# Engineering a nanobody against a Streptomyces oxidase-family protein

The target was a *Streptomyces* protein of the pyridoxamine 5'-phosphate oxidase family, possibly represented here by a single domain.

Target sequence: MQFQNNAFRALDRQECLRLLAKVPVGRVVYTRQALPAVLPINFSLDSDASVLLCTSPDSDLVRAIDGVVVAFEADEFDAATGSGWSVVVTGQATVVTDPTEHDRLSQTGPTSWMPLRDPVFVRIESEMVTGRELKGTRGPR

The binding site combined helix, strand and loop surfaces, and the binder was a nanobody (VHH) of 115 residues.

Starting design: QVQLQESGGGLVQPGGSLRLSCAASGSGFEYYDMGWYRQPPGKQREWVATISFYGGIKYADSVKGRFAISRDNAKNTVYLQMNDLKPEDTAVYYCNAGRRGVSSWGQGTQVTVSS

Predicted complex (target, then binder):
Amino acid sequence: MQFQNNAFRALDRQECLRLLAKVPVGRVVYTRQALPAVLPINFSLDSDASVLLCTSPDSDLVRAIDGVVVAFEADEFDAATGSGWSVVVTGQATVVTDPTEHDRLSQTGPTSWMPLRDPVFVRIESEMVTGRELKGTRGPR
Amino acid sequence: QVQLQESGGGLVQPGGSLRLSCAASGSGFEYYDMGWYRQPPGKQREWVATISFYGGIKYADSVKGRFAISRDNAKNTVYLQMNDLKPEDTAVYYCNAGRRGVSSWGQGTQVTVSS
Repeated sequence: MQFQNNAFRALDRQECLRLLAKVPVGRVVYTRQALPAVLPINFSLDSDASVLLCTSPDSDLVRAIDGVVVAFEADEFDAATGSGWSVVVTGQATVVTDPTEHDRLSQTGPTSWMPLRDPVFVRIESEMVTGRELKGTRGPR
Repeated sequence: QVQLQESGGGLVQPGGSLRLSCAASGSGFEYYDMGWYRQPPGKQREWVATISFYGGIKYADSVKGRFAISRDNAKNTVYLQMNDLKPEDTAVYYCNAGRRGVSSWGQGTQVTVSS
């Protein structure tokens, strides 16, 4: 059995950012208690291409990632065609403490599918953005 | 960065409709989150609706189903369609444009809902 020799196509930064804007959920990848951790989470982009998360003020995530470089990944694949994309953003995460920014993000930023009473926002700087596109070869034609 | 001018306010009977417009001048409109706020007589300014730079929309509970926000980046304009207006919707309506570290406000347009 042989796999098709269609390679992933590397995406440039602007393509990556456009694709990230199309999905509401990604995964933050970080270290928790000396172990790798992966947390699916709602997100949005700010217009400077930083990644915005919202979570509970009591969240262990906040303590684990504030001031730390993390990765964030989002993707979308179509199983029927074997096509899709993935994007990874790597950068420093910081808790948003400025009240004006907190208010703005409360109105325009990410919305958690789980209800949050007093959300805290975390920003991941888009210091490195890499992405790949898979051109599907599966299908009727 | 951007300068904002609201228009479209006026006097309307309960149950009526108005469409507010907010025209932006300056650069970078497509990178701003746009919002509508209102200040009822004698009260603090309150949030009404926002549309993010990528088109995500949120509404205050008091206006859901009655108001619709939209934007036209080609015309540097954001709109608020207000339907089924009630006396409690009487306020000065303000347009806001925001992005990281930047917030700009218009001068406001009066909406009065009175029988």

On the target, the site included a strand and loop from Leu45 to Asp48, a helix bearing Glu101, Arg104, Gln107 and Thr108, the following loop, and the charged pair Arg123 and Glu125. The nanobody met it with its three complementarity-determining regions (CDRs) and part of its framework. Numbering is sequential along each chain and follows no antibody scheme.

All structures and binding effects described here were predicted by computation, not measured in a laboratory. In each trial, a script made one substitution in the working design, the best design found up to that point.

## The CDR3 arginines

Trial 1 made Arg100→Lys in the binder. The arginine formed salt bridges with target Asp48 and Glu125 and lay against the like-charged target Arg123. The model predicted greatly impaired binding, and no reliable bound arrangement emerged. Positive charge alone was apparently insufficient, perhaps because lysine lacks the broad guanidinium group with which arginine can span two carboxylates.

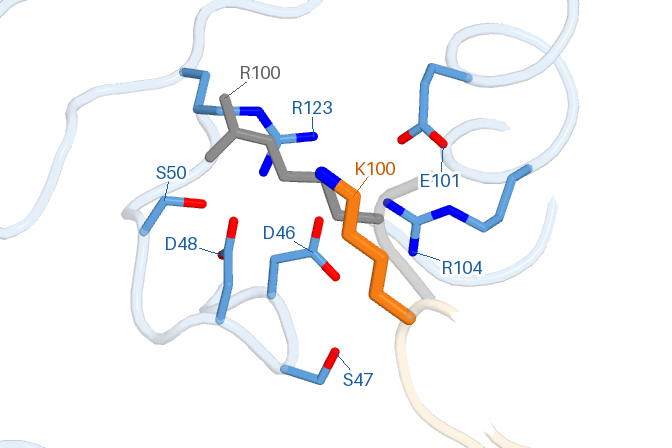
Binder Arg100→Lys, with the old side chain in gray, the new one in orange, and target residues including Asp48 and Arg123 in blue. Throughout, dashed lines are the polar contacts of just the one model drawn; only those that persist from model to model count as bonds in the text.

Trial 2, Arg99→His, changed a neighbor that only grazed target Ser47, Glu101 and Arg104. In the predictions, the mutant looked like a long step backward. It could not be placed on the target with confidence, a loss that the arginine's sparse contacts did not explain.

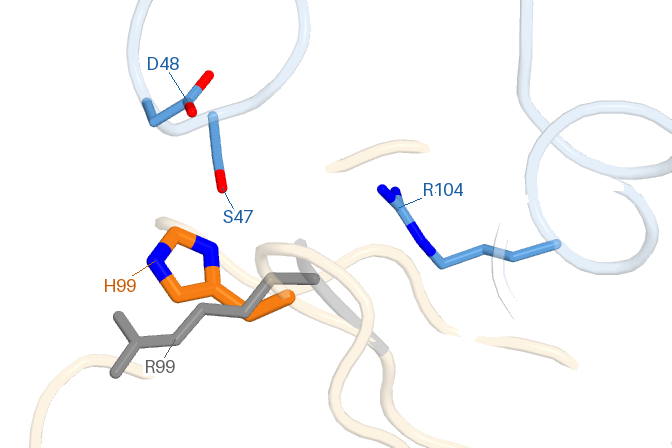
Binder Arg99→His, overlaid on the earlier design's pose, near target Ser47, Asp48 and Arg104.

Trial 3, Arg99→Asn, replaced the same lightly engaged arginine with a small amide. Binding was expected to fall sharply relative to the working design. Placement was again uncertain, suggesting that the arginine's charge or its influence on loop shape mattered.

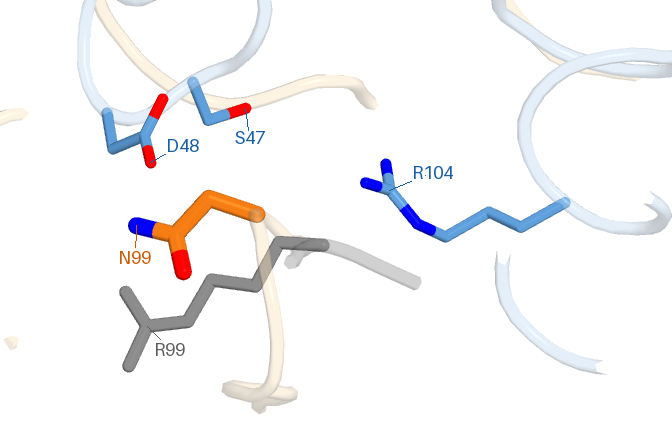
Binder Arg99→Asn near target Ser47, Asp48 and Arg104.

## CDR2 at the end of the target helix

Trial 4 made Thr50→Tyr, where the binder's threonine rested against target Thr108. Compared with the working design, the variant ranked lower for predicted binding. No dependable complex was obtained, and a phenol ring may have been too bulky so near the helix.

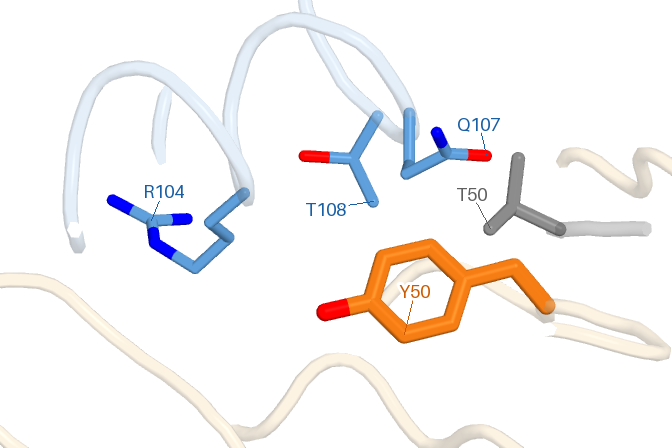
Binder Thr50→Tyr beside target Arg104, Gln107 and Thr108.

Trial 5, Lys58→Val, replaced a lysine that hydrogen-bonded to target Thr111 and the backbone of target Gly109. The model indicated severely weakened binding and gave no trustworthy orientation. A short hydrocarbon side chain can donate neither hydrogen bond, which probably contributed to the loss.

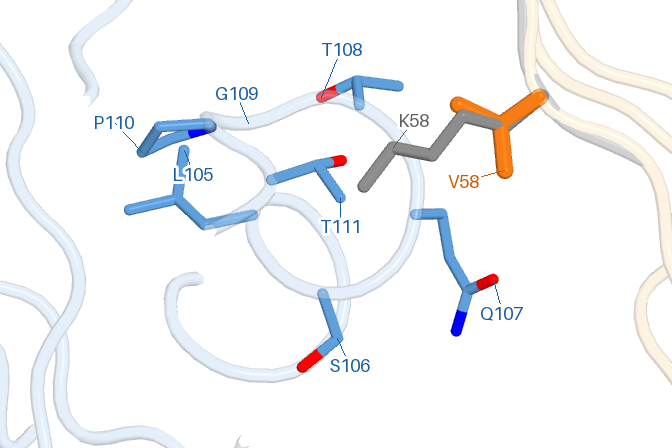
Binder Lys58→Val, overlaid on the earlier design's pose, along target Leu105 to Thr111.

## CDR3 and the target's acidic residues

Trial 6, Arg100→His, returned to the binder arginine that bridged target Asp48 and Glu125. As modelled, this mutant looked like a major setback, with no well-defined binding mode. Histidine is shorter and mostly uncharged at neutral pH. Taken with the lysine result, this suggested a need for arginine's particular reach and geometry.

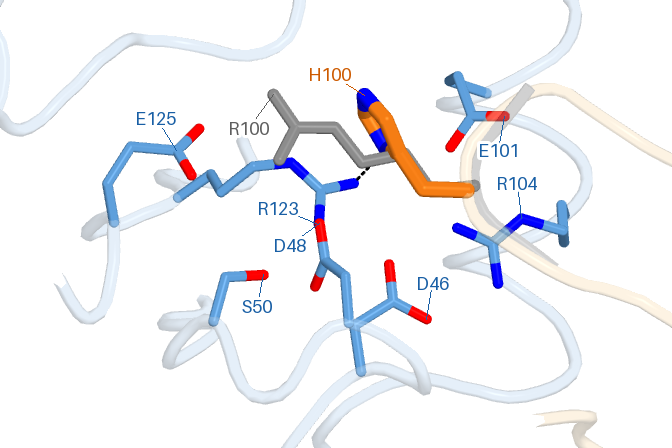
Binder Arg100→His among target residues including Asp48, Arg123 and Glu125.

Trial 7 made Gly101→Asp in the binder, where the glycine's backbone hydrogen-bonded to target Glu101. Binding was expected to increase, and the variant replaced the starting sequence as the working design. The aspartate kept the backbone bond but brought a negative charge close to that glutamate, so the contacts did not explain the gain. One possibility was that replacing a flexible glycine steadied the loop.

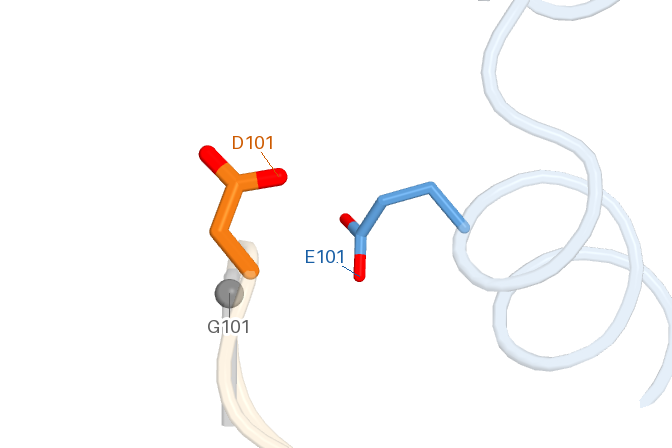
Binder Gly101→Asp beside target Glu101.

Trial 8 repeated Arg100→Lys with binder Asp101 in place. The arginine still paired with target Asp48 and Glu125. The variant ranked far below the working design for predicted binding and again lacked a reliable placement. The preference for arginine thus appeared to hold in both backgrounds.

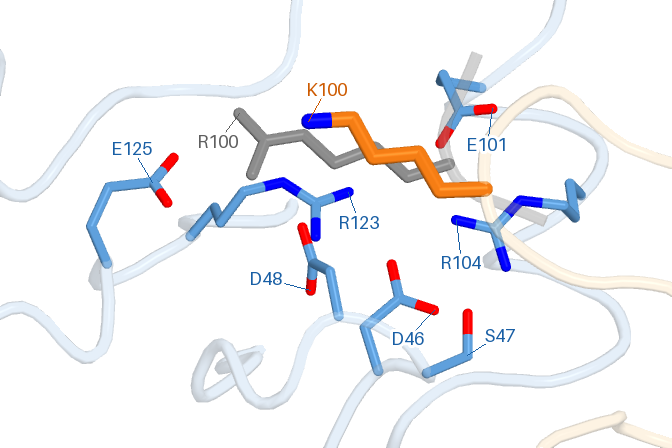
Binder Arg100→Lys near target Asp48, Arg104, Arg123 and Glu125.

## Around target Arg104

Trial 9 made Asp33→Leu in CDR1. The aspartate formed a salt bridge with target Arg104 and both touched and hydrogen-bonded to target Thr108, although it sat near the like-charged target Asp46. The computed result was greatly impaired binding, without a convincing complex. Leucine can make neither polar interaction, and that cost presumably outweighed any relief from repulsion.

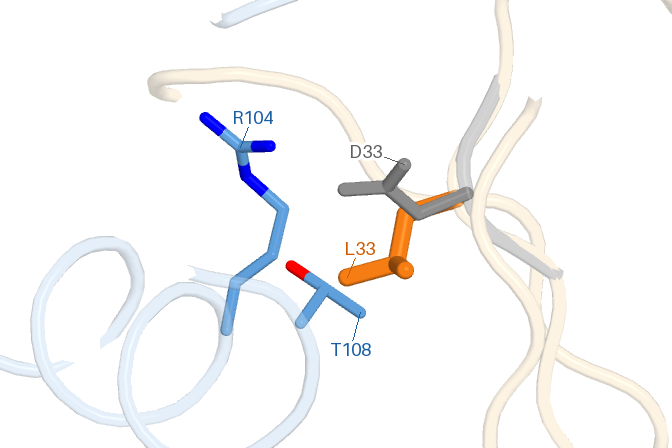
Binder Asp33→Leu, overlaid on the earlier design's pose, with target Arg104 and Thr108.

Trial 10, Gly98→Asn, added a side chain to a CDR3 residue in marginal contact with target Arg104. The mutant looked much poorer in the predictions, and its position on the target was unresolved. Glycine may have been needed for its small size or for the backbone angles it permits.

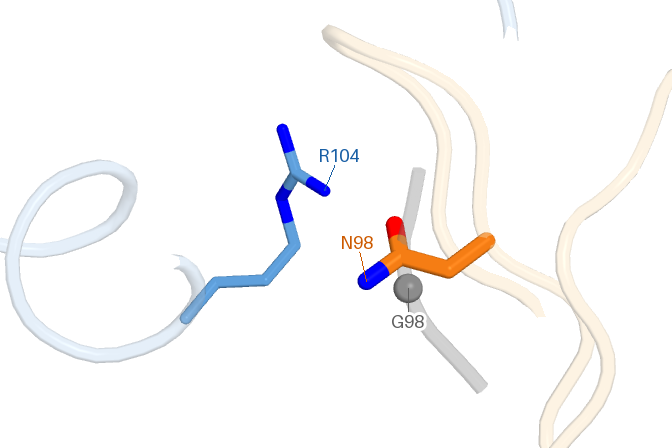
Binder Gly98→Asn beside target Arg104.

Trial 11, Gly98→Glu, put an acid in place of the same glycine at the edge of target Arg104. Binding was expected to drop steeply, and no secure pose was found. Since both an amide and a complementary charge fared badly, space or loop conformation seemed the likelier constraint.

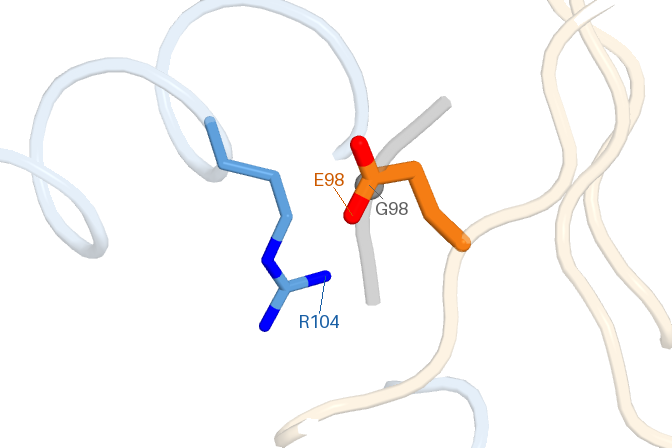
Binder Gly98→Glu beside target Arg104.

## CDR2 beside target Leu45

Trial 12 made Tyr54→His, where the binder's tyrosine brushed target Ser44, Leu45 and Thr108. The variant ranked higher for predicted binding, so His54 joined Asp101 in the working design. The histidine retained only a faint contact with target Leu45. No new interaction accounted for the gain, although a smaller polar ring may have suited this position.

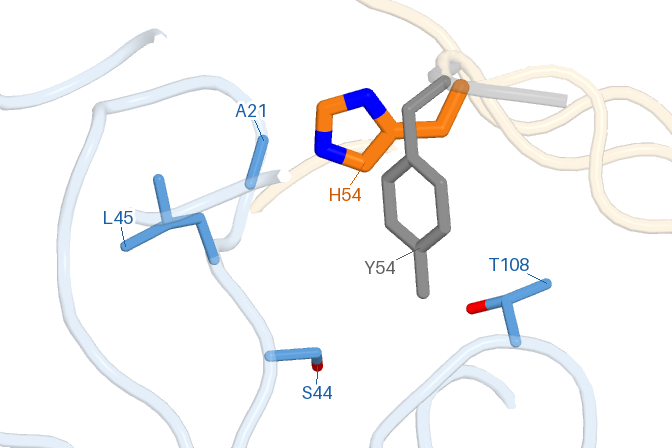
Binder Tyr54→His with target Ala21, Ser44, Leu45 and Thr108.

Trial 13, His54→Phe, exchanged that histidine, just within reach of target Leu45, for a nonpolar ring. The model predicted much weaker binding. Phenylalanine made the same slight contact, leaving the cause unclear. Unlike tyrosine and histidine, its side chain lacks a polar group, so solvation may have played a part.

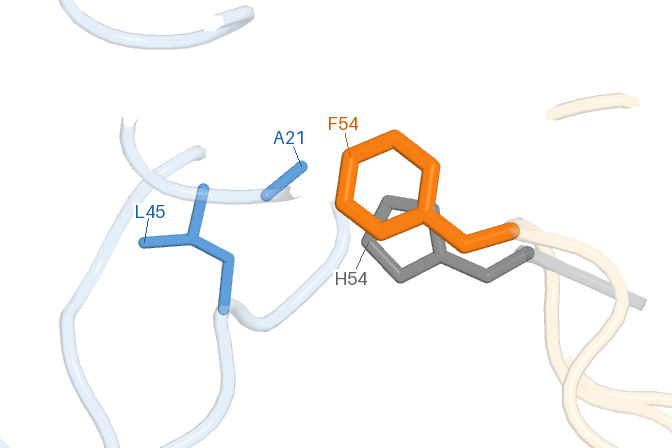
Binder His54→Phe near target Ala21 and Leu45.

Trial 14, Phe53→Leu, altered the ring that lay across target Leu45, Asp46 and Ser47. By computation, the mutant looked like a large step backward. Leucine kept only the Ser47 contact, while binder Tyr31 lost its packing and backbone hydrogen bond to that serine. Binder His54 gained a hydrogen bond to the backbone of target Leu45, apparently too little to compensate. The broad ring probably helped seat CDR1 as well as CDR2.

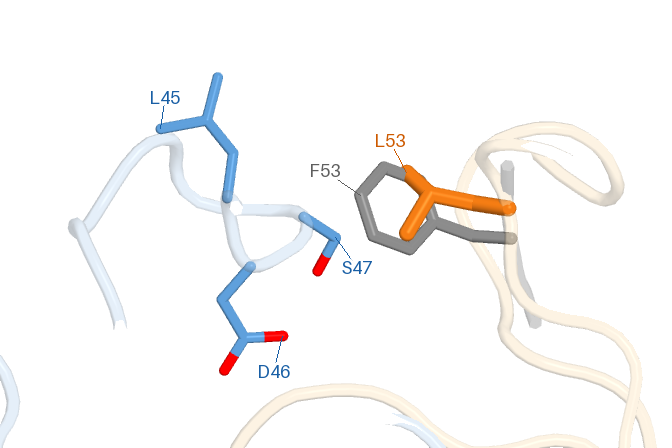
Binder Phe53→Leu against target Leu45, Asp46 and Ser47.

## Facing the target helix and acidic loop

Trial 15 made Thr50→Lys in the binder, whose threonine by then touched both target Gln107 and Thr108. Binding was expected to decrease greatly relative to the working design. Lysine touched the same residues, so the contacts offered no explanation, but confining a long, charged side chain there may have been costly.

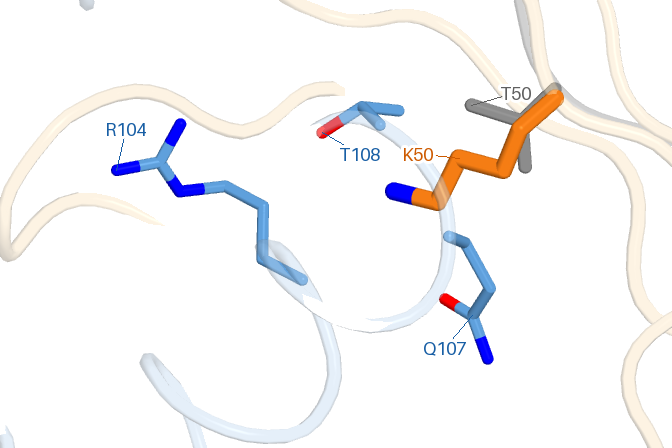
Binder Thr50→Lys near target Arg104, Gln107 and Thr108.

Trial 16, Thr50→Phe, replaced the same threonine against target Gln107 and Thr108. For predicted binding, the variant ranked far beneath the working design. Both contacts again persisted. Tyrosine, lysine and phenylalanine differ in chemistry but are all larger than threonine, which pointed to bulk as the shared problem.

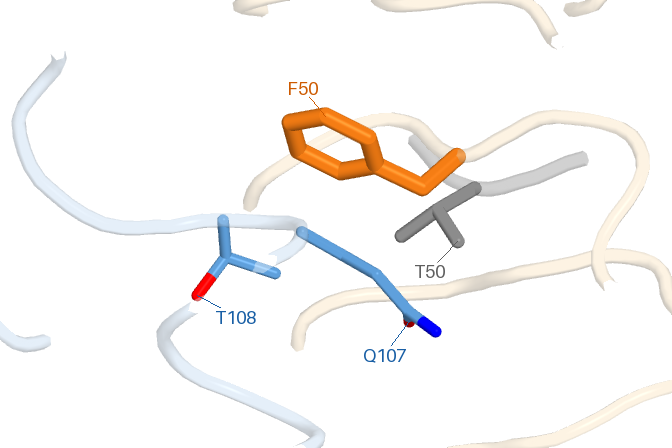
Binder Thr50→Phe beside target Gln107 and Thr108.

Trial 17, Arg99→Phe, revisited the CDR3 arginine that skimmed target Ser47, Glu101 and Arg104. The model reported strongly impaired binding. Yet the ring settled against target Asp46 and Asp48, and target Arg104 gained packing from binder Asp33 and a backbone hydrogen bond from binder Arg100. Binder Asp33 and Asp101 also shed their close like-charge encounters, though binder Phe53 lost contact with target Leu45. These mostly favorable-looking changes did not explain the outcome. All three replacements at binder position 99 removed a positive charge near acidic target residues, a plausible common cost.

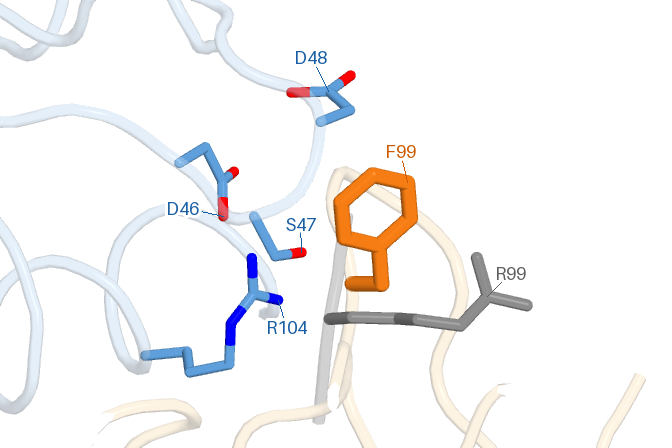
Binder Arg99→Phe with target Asp46, Ser47, Asp48 and Arg104.

Trial 18, Thr50→Ala, shortened the binder side chain that rested on target Gln107 and Thr108. The mutant looked like an improvement in predicted binding and became the working design. Alanine kept the Gln107 contact and gave up Thr108, while binder Asp33 gained packing against target Arg104. The smaller residue may have let the helix settle more closely, consistent with the results for the larger ones.

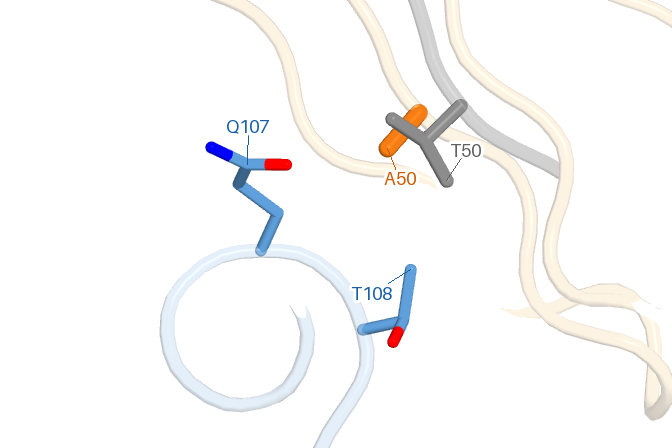
Binder Thr50→Ala beside target Gln107 and Thr108.

## The whole interface

The best design overall carried Thr50→Ala + Tyr54→His + Gly101→Asp. It ranked far above the starting design for predicted binding, and its interface was modelled with confidence.

Final design: QVQLQESGGGLVQPGGSLRLSCAASGSGFEYYDMGWYRQPPGKQREWVAAISFHGGIKYADSVKGRFAISRDNAKNTVYLQMNDLKPEDTAVYYCNAGRRDVSSWGQGTQVTVSS

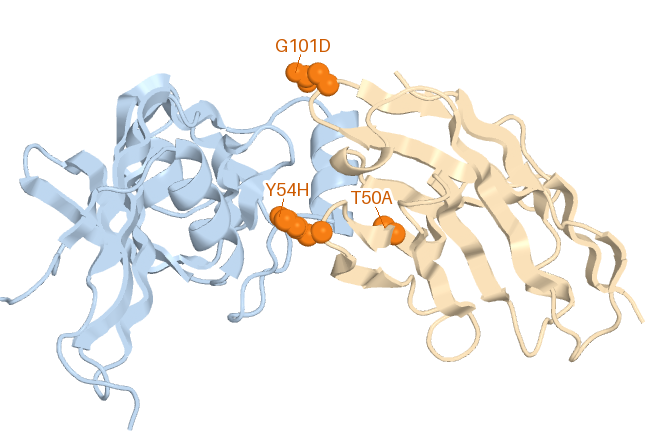
The final complex, with the target in pale blue, the binder in pale orange, and the side chains that differ from the start as orange spheres.

The predictions favored a binder that kept its main contacts and varied the residues around them. Binder Arg100 supplied a guanidinium group for target Asp48 and Glu125, binder Asp33 a carboxylate for target Arg104 and Thr108, and binder Phe53 an aromatic surface for target Leu45 to Ser47. Binder Lys58 provided a long hydrogen-bond donor, which in the final model reached target Thr111 and the backbone of target Ser106. Binder Tyr31 met target Ser47, and framework Tyr37 and Trp47 met target Gln107, although these three were never varied.

Around this core, the predictions favored a small alanine at binder position 50, histidine at 54, glycine at 98, arginine at 99 and aspartate at 101. They argued against bulk at 50 or 98, a nonpolar ring at 54, loss of charge at 99, and aliphatic replacements at 33, 53 or 58. At position 100, even the conservative change to lysine was strongly disfavored.